The target is a gamma-glutamylcyclotransferase family protein from Gammaproteobacteria.

Target sequence: MTATDLVFVYGTLRPGERNAHWLAGAQHLGPSVSPAAYTLCDTGPYPAALPYGHTALVGDVYAVDATTLADLDTLESYPVFYSRRVIETDYGPAWIYVWAAMRKHDWPVIIEGDWVRRNTRPAIN

Starting minibinder sequence: LRERIKEMIREVERQMEIIKDYLESMRKRSGDKRKFRDAKEQTDRFLKMLEERKKALEELLARV

Backbone model:
Amino acid sequence: MTATDLVFVYGTLRPGERNAHWLAGAQHLGPSVSPAAYTLCDTGPYPAALPYGHTALVGDVYAVDATTLADLDTLESYPVFYSRRVIETDYGPAWIYVWAAMRKHDWPVIIEGDWVRRNTRPAIN
Amino acid sequence: LRERIKEMIREVERQMEIIKDYLESMRKRSGDKRKFRDAKEQTDRFLKMLEERKKALEELLARV
């Protein structure tokens, strides 16, 4: 394997999440936080990062081969539902999948940018 | 206006074909049945969204 991309994942592909097995053969480099340039929406079964806003996304970075990147493109229906762009991470430039389709619904916003901990309430009072 | 709406409908139909083709390509490429099942579930959700979009455009077309 002579070509490798980095991918920043912020949703169902993160360790312990529903689709984490998609990255089981890829090298997990570690946690990272995106630039504060997004709005993270909860669509129900998956998150969608809108390519505008002021939220930093909590995520993880993986090194993936071309086959794995193609699998991710299929999962995300690139470029129809998600597009991808490069962001800076703690491990270098990485792809991020961002919502590209027309927004049809008023999805709830995950204000803290953390899909994994979206159901964790701050301390009451 | 009418022709723009027809063009938008055609674009939605093209988008449906693109994501169906992705899923078929993965089916041919991959021996991982769990990944394919997950991809199909997600693709079916996206196709439903595209069908809803197409229906909304068709209703708009009928009003103009």

All structures and binding outcomes described here are computed predictions, and none comes from an experiment.

## Variant 1: p.Lys20Arg

The starting design is the first parent. Its Lys20, in helix 1, has no stable contact with the target. The p.Lys20Arg variant is predicted to bind about as strongly as the parent. Arginine finds no partner either, so the exchange probably leaves the interface undisturbed. The parent is kept.

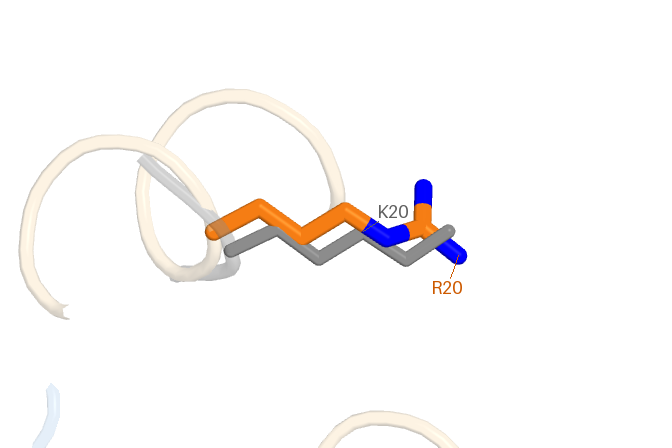
The site of p.Lys20Arg, with the old side chain gray and the new one orange; target residues, blue in close-ups, are too distant to appear. Dashes in these pictures mark polar contacts in a single prediction; the text counts only contacts that most of the models share.

## Variant 2: p.Tyr22Leu

Binder Tyr22, in helix 1, lies against target Thr74 and Tyr78 and hydrogen-bonds to the latter's backbone. The sequence containing p.Tyr22Leu is predicted to bind far more tightly. Leucine meets target Thr74 and Ser77, giving up the hydrogen bond, while binder Arg53 loosens from target Met102. A compact aliphatic side chain probably fits here better than a long aromatic one. This variant becomes the parent.

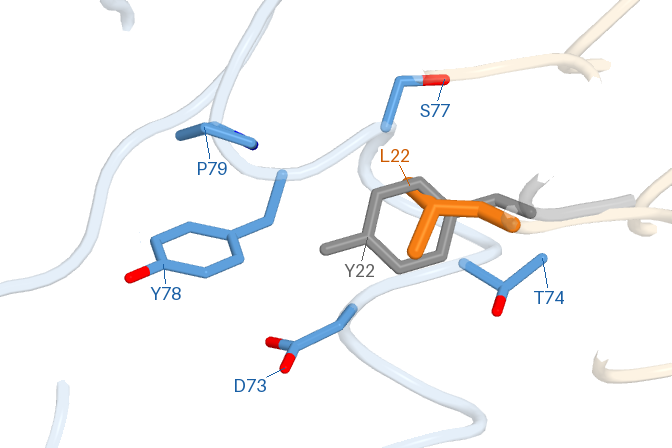
The p.Tyr22Leu mutation beside target Thr74, Ser77 and Tyr78.

## Variant 3: positions 21, 32, 38 and 42

This variant combines p.Asp21Asn, p.Asp32Asn, p.Asp38Glu and p.Gln42Met. Binder Asp21 in helix 1 and Asp32 in the loop have no lasting target contacts. In helix 2, Asp38 hydrogen-bonds to target His21 and rests on Trp22, while binder Gln42 touches target Tyr46. When the mutations are modeled, the complex is stabilized.

Binder Glu38 hydrogen-bonds to both target His21 and Trp22, and binder Met42 reaches target Leu75 as well as Tyr46. Binder Lys35 loses its salt bridge to target Asp71, but binder Arg45 no longer sits near the like charge of target Arg18. Longer reach, added packing and reduced repulsion may each help. All four mutations pass into the new parent.

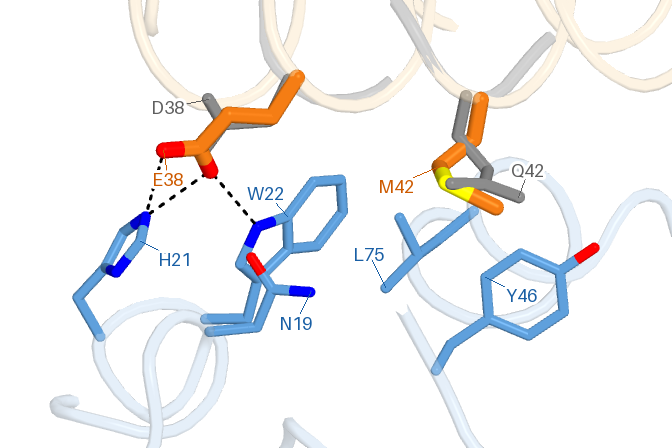
The p.Asp38Glu and p.Gln42Met mutations with target His21, Trp22, Tyr46 and Leu75.

## Variant 4: p.Arg45Pro

Binder Arg45, in helix 2, leans on the target's Pro45. Predicted binding by the p.Arg45Pro variant trails that of the parent. The new proline has no stable contact, binder Met26 leaves target Asp71, and binder Lys35 loses its hydrogen bond to the backbone of target Trp22. Proline lacks the amide hydrogen that a helix needs, so distortion could explain these distant losses. The parent stays.

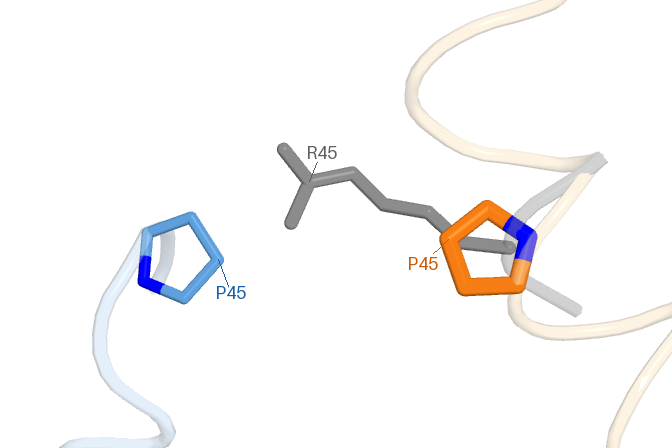
The binder's p.Arg45Pro mutation next to the target's own Pro45.

## Variant 5: positions 26, 34, 53 and 55

The mutations are p.Met26Leu, p.Arg34Gly, p.Arg53Thr and p.Lys55Arg. Binder Met26, in helix 1, nestles among target Trp22, Asp71 and Thr74. In helix 2, Arg34 packs against and hydrogen-bonds to target His21, Arg53 grazes target Met102, and Lys55 has no partner. The predicted effect on binding is a probable impairment.

Binder Leu26 misses target Asp71, and the other new residues hold no contacts. Losing the hold on target His21 may matter, as may glycine's poor helix propensity, but neither is tested alone. The set is discarded.

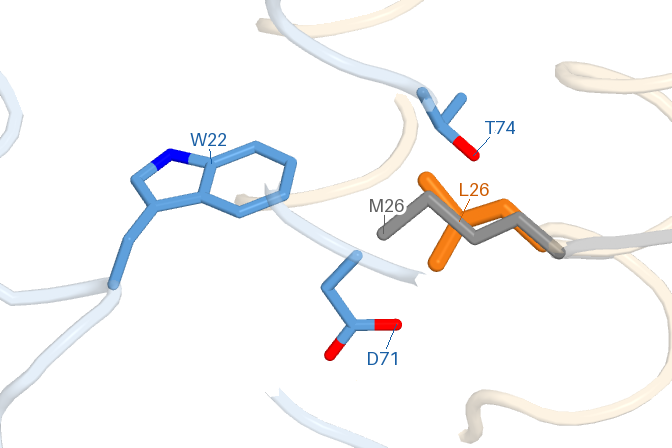
The p.Met26Leu mutation among target Trp22, Asp71 and Thr74.

## Variant 6: positions 15, 35, 42 and 46

Here p.Gln15Ile joins p.Lys35Glu, p.Met42Val and p.Phe46Ile. Binder Gln15, in helix 1, touches target Val80. In helix 2, Lys35 holds target Trp22, Met42 covers target Tyr46 and Leu75, and Phe46 sits among target Tyr46, Ser77, Phe81 and Trp99. The variant is predicted to bind far less strongly than the parent.

It cannot be placed reliably, so its contacts are unknown. The smaller, branched residues may underfill the aromatic patch, and glutamate may repel target Asp71. None is retained.

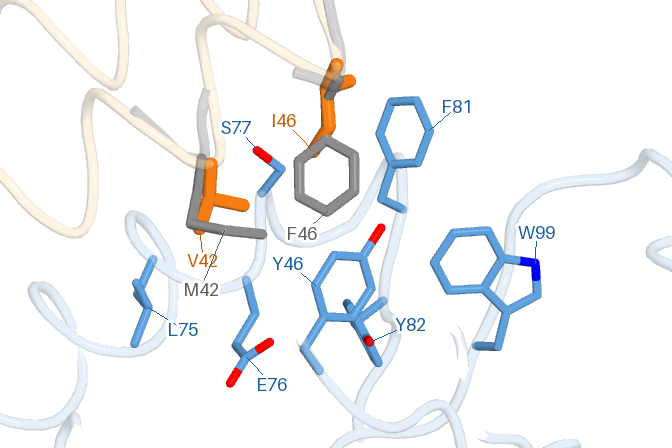
The p.Phe46Ile and p.Met42Val mutations, superimposed on the parent's pose, near target Tyr46, Leu75, Phe81 and Trp99.

## Variant 7: positions 21, 26, 34 and 42

The reversions p.Asn21Asp and p.Met42Gln accompany p.Met26Leu and p.Arg34Gly. In the parent, Asn21 has no partner, Met26 meets target Trp22, Asp71 and Thr74, Arg34 holds target His21, and Met42 spans target Tyr46 and Leu75. This sequence is expected to bind far more loosely.

The mutated positions let go of target Asp71, His21 and Leu75, although binder Lys35 regains its salt bridge. Sharing p.Met26Leu and p.Arg34Gly with variant 5 casts suspicion on that pair without separating them. The parent is unchanged.

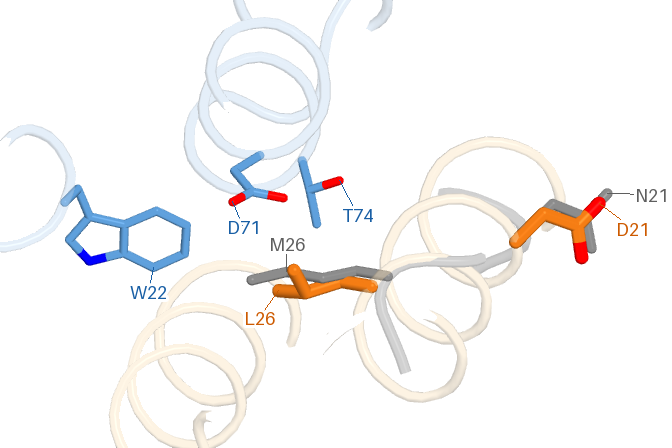
The p.Met26Leu and p.Asn21Asp mutations, shown with target Trp22, Asp71 and Thr74.

## Variant 8: p.Arg53Glu

Binder Arg53 only brushes target Met102. When p.Arg53Glu is modeled, the stability of the complex is essentially unaffected. Glutamate forms a salt bridge with target Arg103, which also gains a hydrogen bond to binder Gln15. Such peripheral polar pairs may do little more than repay the cost of shedding water. Arginine is kept.

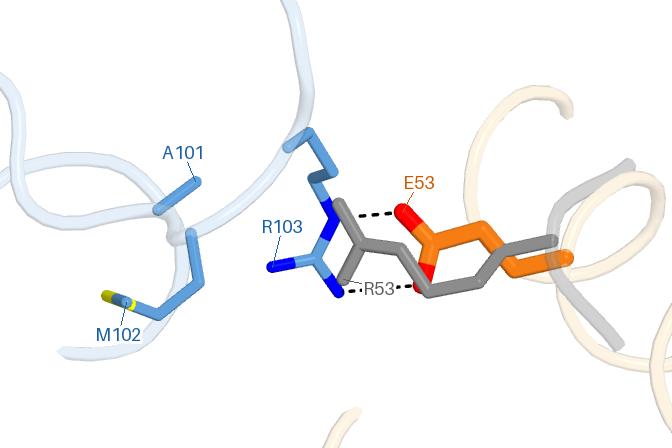
The p.Arg53Glu mutation near target Met102 and Arg103.

## Variant 9: p.Met49Trp

Binder Met49, in helix 2, rests on target Phe81 and Trp99. Computed binding by the p.Met49Trp variant resembles that of the parent. Tryptophan keeps target Phe81 but exchanges Trp99 for Arg103, apparently an even trade. Methionine remains.

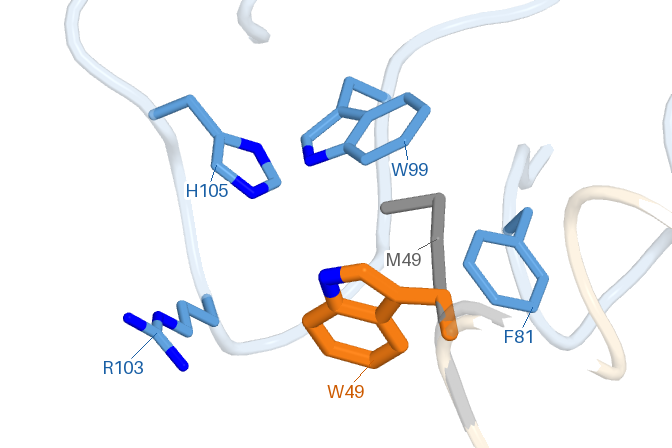
The p.Met49Trp mutation with target Phe81, Trp99 and Arg103.

## Variant 10: p.Arg29Asp

Binder Arg29, late in helix 1, touches target Ala70 and forms a salt bridge with target Asp71. For p.Arg29Asp, the prediction is a probable large impairment. No dependable binding geometry emerges. The likely cause is that a short acid replaces a long cation beside target Asp71, turning attraction into repulsion. The mutation is dropped.

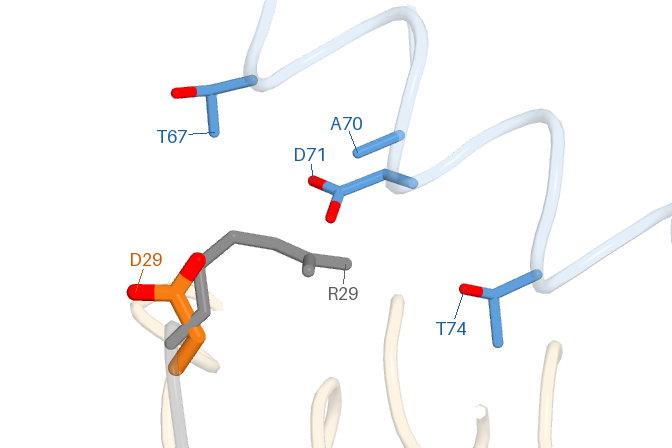
The p.Arg29Asp mutation, overlaid on the parent's pose, beside target Ala70 and Asp71.

## Variant 11: p.Ile18Thr

Binder Ile18, in helix 1, contacts target Val80. The sequence containing p.Ile18Thr is predicted to bind with roughly unchanged tightness. Threonine preserves the contact, probably because it shares isoleucine's branched shape and still offers a methyl group. The parent keeps isoleucine.

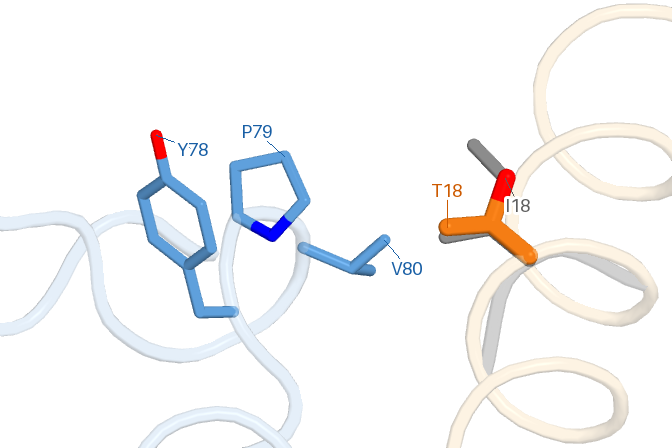
The p.Ile18Thr mutation beside target Tyr78, Pro79 and Val80.

## Variant 12: positions 22, 34, 39 and 42

This variant carries p.Leu22Tyr, p.Arg34Thr, p.Ala39Tyr and p.Met42Tyr. In the parent, Leu22 touches target Thr74 and Ser77, Arg34 holds target His21, Ala39 in helix 2 abuts target Trp22, and Met42 covers target Tyr46 and Leu75. When the set is modeled, the complex is greatly destabilized.

The binder has no trustworthy placement. Three bulky tyrosines may crowd the interface, though no contacts are available to confirm this. The parent stands.

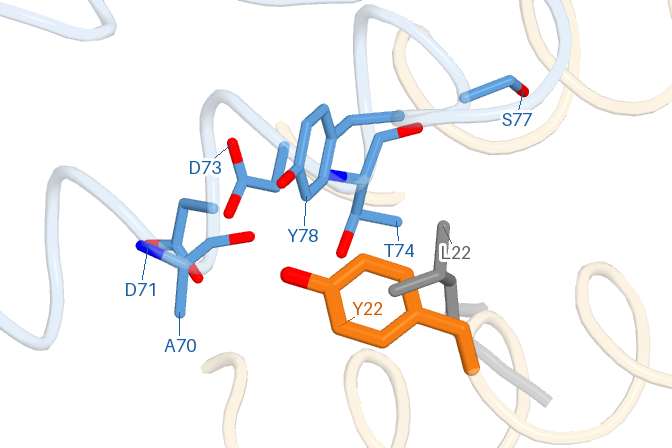
The p.Leu22Tyr mutation, placed on the parent's pose, near target Thr74, Ser77 and Tyr78.

## Variant 13: positions 15, 26, 35 and 46

The mutations are p.Gln15Trp, p.Met26His, p.Lys35Gln and p.Phe46Val. Binder Gln15 touches target Val80, binder Met26 and Lys35 both meet target Trp22, and binder Phe46 occupies the aromatic patch. Predicted binding falls far behind that of the parent.

Binder Trp15, His26 and Gln35 keep their partners, although Gln35 lacks the backbone hydrogen bond. Binder Val46 retains only target Phe81, and binder Met42 and Leu50 also lose packing. An underfilled patch is a plausible explanation, but the other mutations may contribute. The variant is set aside.

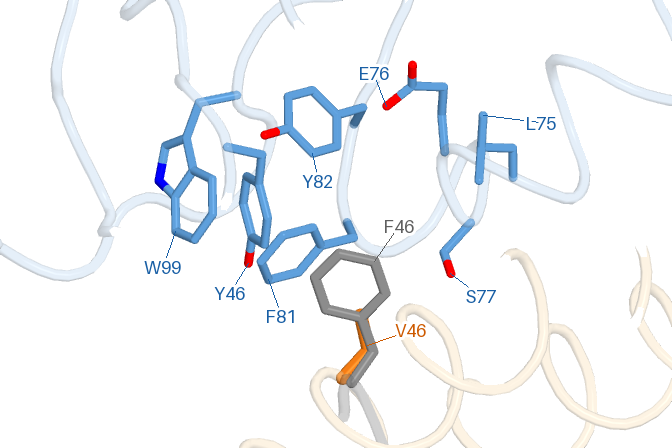
The p.Phe46Val mutation among target Tyr46, Ser77, Phe81 and Trp99.

## Variant 14: positions 15, 18, 22 and 53

Here p.Gln15Tyr, p.Ile18Tyr and p.Leu22Tyr come with p.Arg53Lys. In the parent, Gln15 and Ile18 share target Val80, Leu22 meets target Thr74 and Ser77, and Arg53 skims target Met102. The variant is computed to bind much less strongly than the parent.

Its position on the target is uncertain. Helix 1 may lack room for these rings, consistent with the preference for leucine in variant 2. The parent is retained.

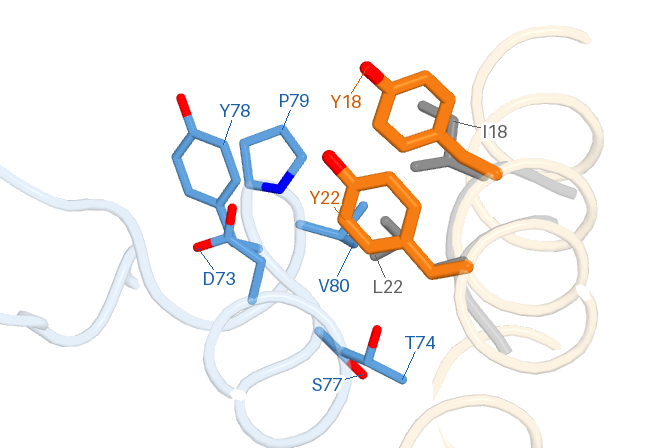
The p.Leu22Tyr and p.Ile18Tyr mutations with target Thr74, Ser77, Tyr78 and Val80.

## Variant 15: positions 34, 38, 45 and 50

Helix 2 receives p.Arg34Glu, p.Glu38Ser, p.Arg45Leu and p.Leu50Ile. Binder Arg34 and Glu38 hydrogen-bond to target His21, and Glu38 also to target Trp22. Binder Arg45 and Leu50 touch target Pro45 and Phe81, respectively. This sequence is predicted to bind far more loosely.

Those hydrogen bonds vanish, although binder Ser38 still touches target Trp22. Binder Leu45 merely grazes target Tyr46, while binder Ile50 keeps target Phe81. Loss of the polar network is a likely contributor. No mutation is carried forward.

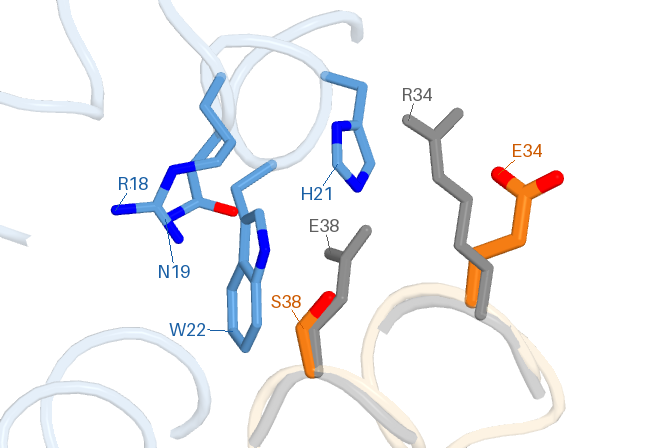
The p.Glu38Ser and p.Arg34Glu mutations near target His21 and Trp22.

## Variant 16: p.Arg53Asn

Binder Arg53 has just a glancing contact with target Met102. Modeling p.Arg53Asn leaves the complex about as stable as before. Asparagine has no lasting partner, which, together with variant 8, suggests that this position contributes little. The parent stays.

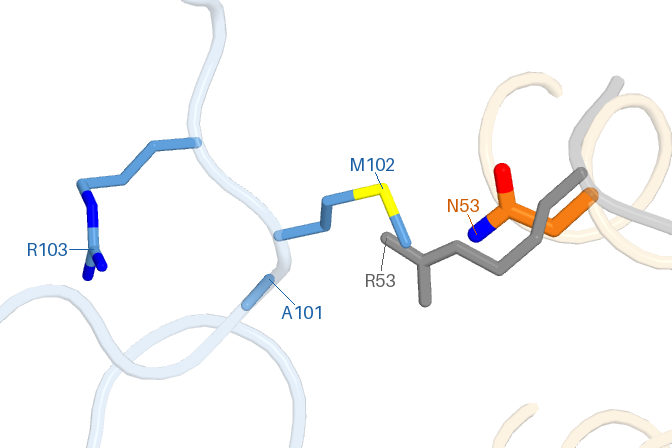
The p.Arg53Asn mutation near target Ala101, Met102 and Arg103.

## Variant 17: p.Met42Gln

Binder Met42 lies against target Tyr46 and Leu75. Predicted binding by the p.Met42Gln variant is close to that of the parent. Glutamine keeps target Tyr46 and loses Leu75. That extra contact therefore seems dispensable, and methionine alone is unlikely to explain the gain in variant 3. The parent keeps Met42.

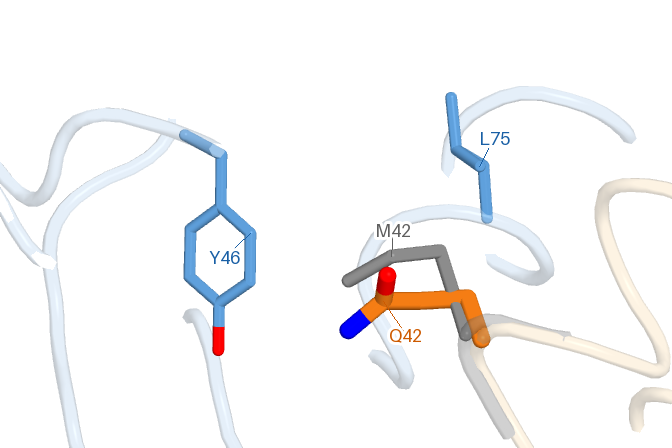
The p.Met42Gln mutation beside target Tyr46 and Leu75.

## Variant 18: p.Phe46Trp

Binder Phe46 contacts target Tyr46, Ser77, Phe81 and Trp99. The computed effect of p.Phe46Trp is a probable impairment. Tryptophan keeps the aromatic partners but loses target Ser77, while binder Met42 and Arg45 part from target Leu75 and Pro45, respectively. The larger ring may push this stretch of helix 2 out of place. Phenylalanine is retained.

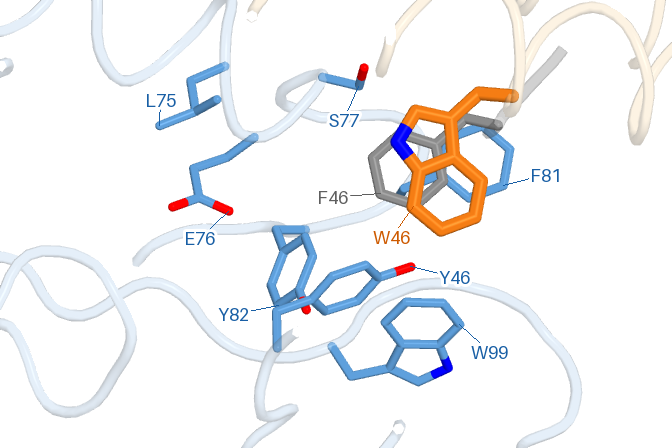
The p.Phe46Trp mutation among target Tyr46, Ser77, Phe81 and Trp99.

## Variant 19: positions 15, 22, 39 and 46

This variant combines p.Gln15Ile, p.Leu22Asn, p.Ala39Ile and p.Phe46Met. In the parent, Gln15 touches target Val80, Leu22 meets target Thr74 and Ser77, Ala39 abuts target Trp22, and Phe46 fills the aromatic patch. The variant is predicted to bind far less strongly than the parent.

The binder shifts. Its Ile15 moves to target Phe81, its Asn22 scarcely reaches the old partners, and its Met46 touches only target Tyr78. Binder Ile39 adds target Thr74, Leu75 and Tyr78, but these contacts apparently cannot replace the original fit. The variant is not adopted.

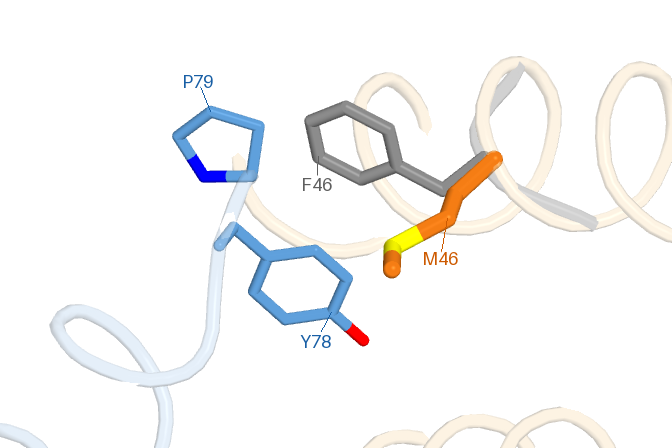
The p.Phe46Met mutation, with the parent superimposed on the new pose, near target Tyr78 and Pro79.

## The resulting design

The best design is variant 3, predicted to bind far better than the start, with a confidently modeled interface. It carries p.Asp21Asn, p.Tyr22Leu, p.Asp32Asn, p.Asp38Glu and p.Gln42Met.

Final sequence: LRERIKEMIREVERQMEIIKNLLESMRKRSGNKRKFREAKEMTDRFLKMLEERKKALEELLARV

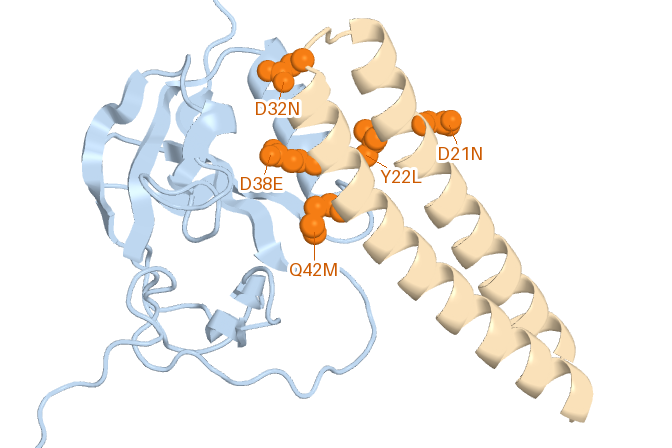
The final complex, with the target pale blue, the binder pale orange and side chains that differ from the start as orange spheres.

The predictions most clearly favor three binder residues, each tested by a single mutation: a compact, nonpolar Leu22 against target Thr74 and Ser77, a positive Arg29 opposite target Asp71, and an aromatic Phe46 among target Tyr46, Phe81 and Trp99. Combined mutations give weaker support for surrounding target His21 and Trp22 with the binder's long polar Arg34, Lys35 and Glu38, flexible Met26 and small Ala39.

Binder positions 18, 20, 42, 49 and 53 tolerate the single replacements tried, without a predicted gain. The models argue against tyrosine at 22, aspartate at 29, proline at 45 and tryptophan at 46, and less certainly against smaller aliphatic residues at 46 or removal of Arg34. Overall, they favor side chains of matching size and charge on intact helices over added bulk or extra peripheral contacts.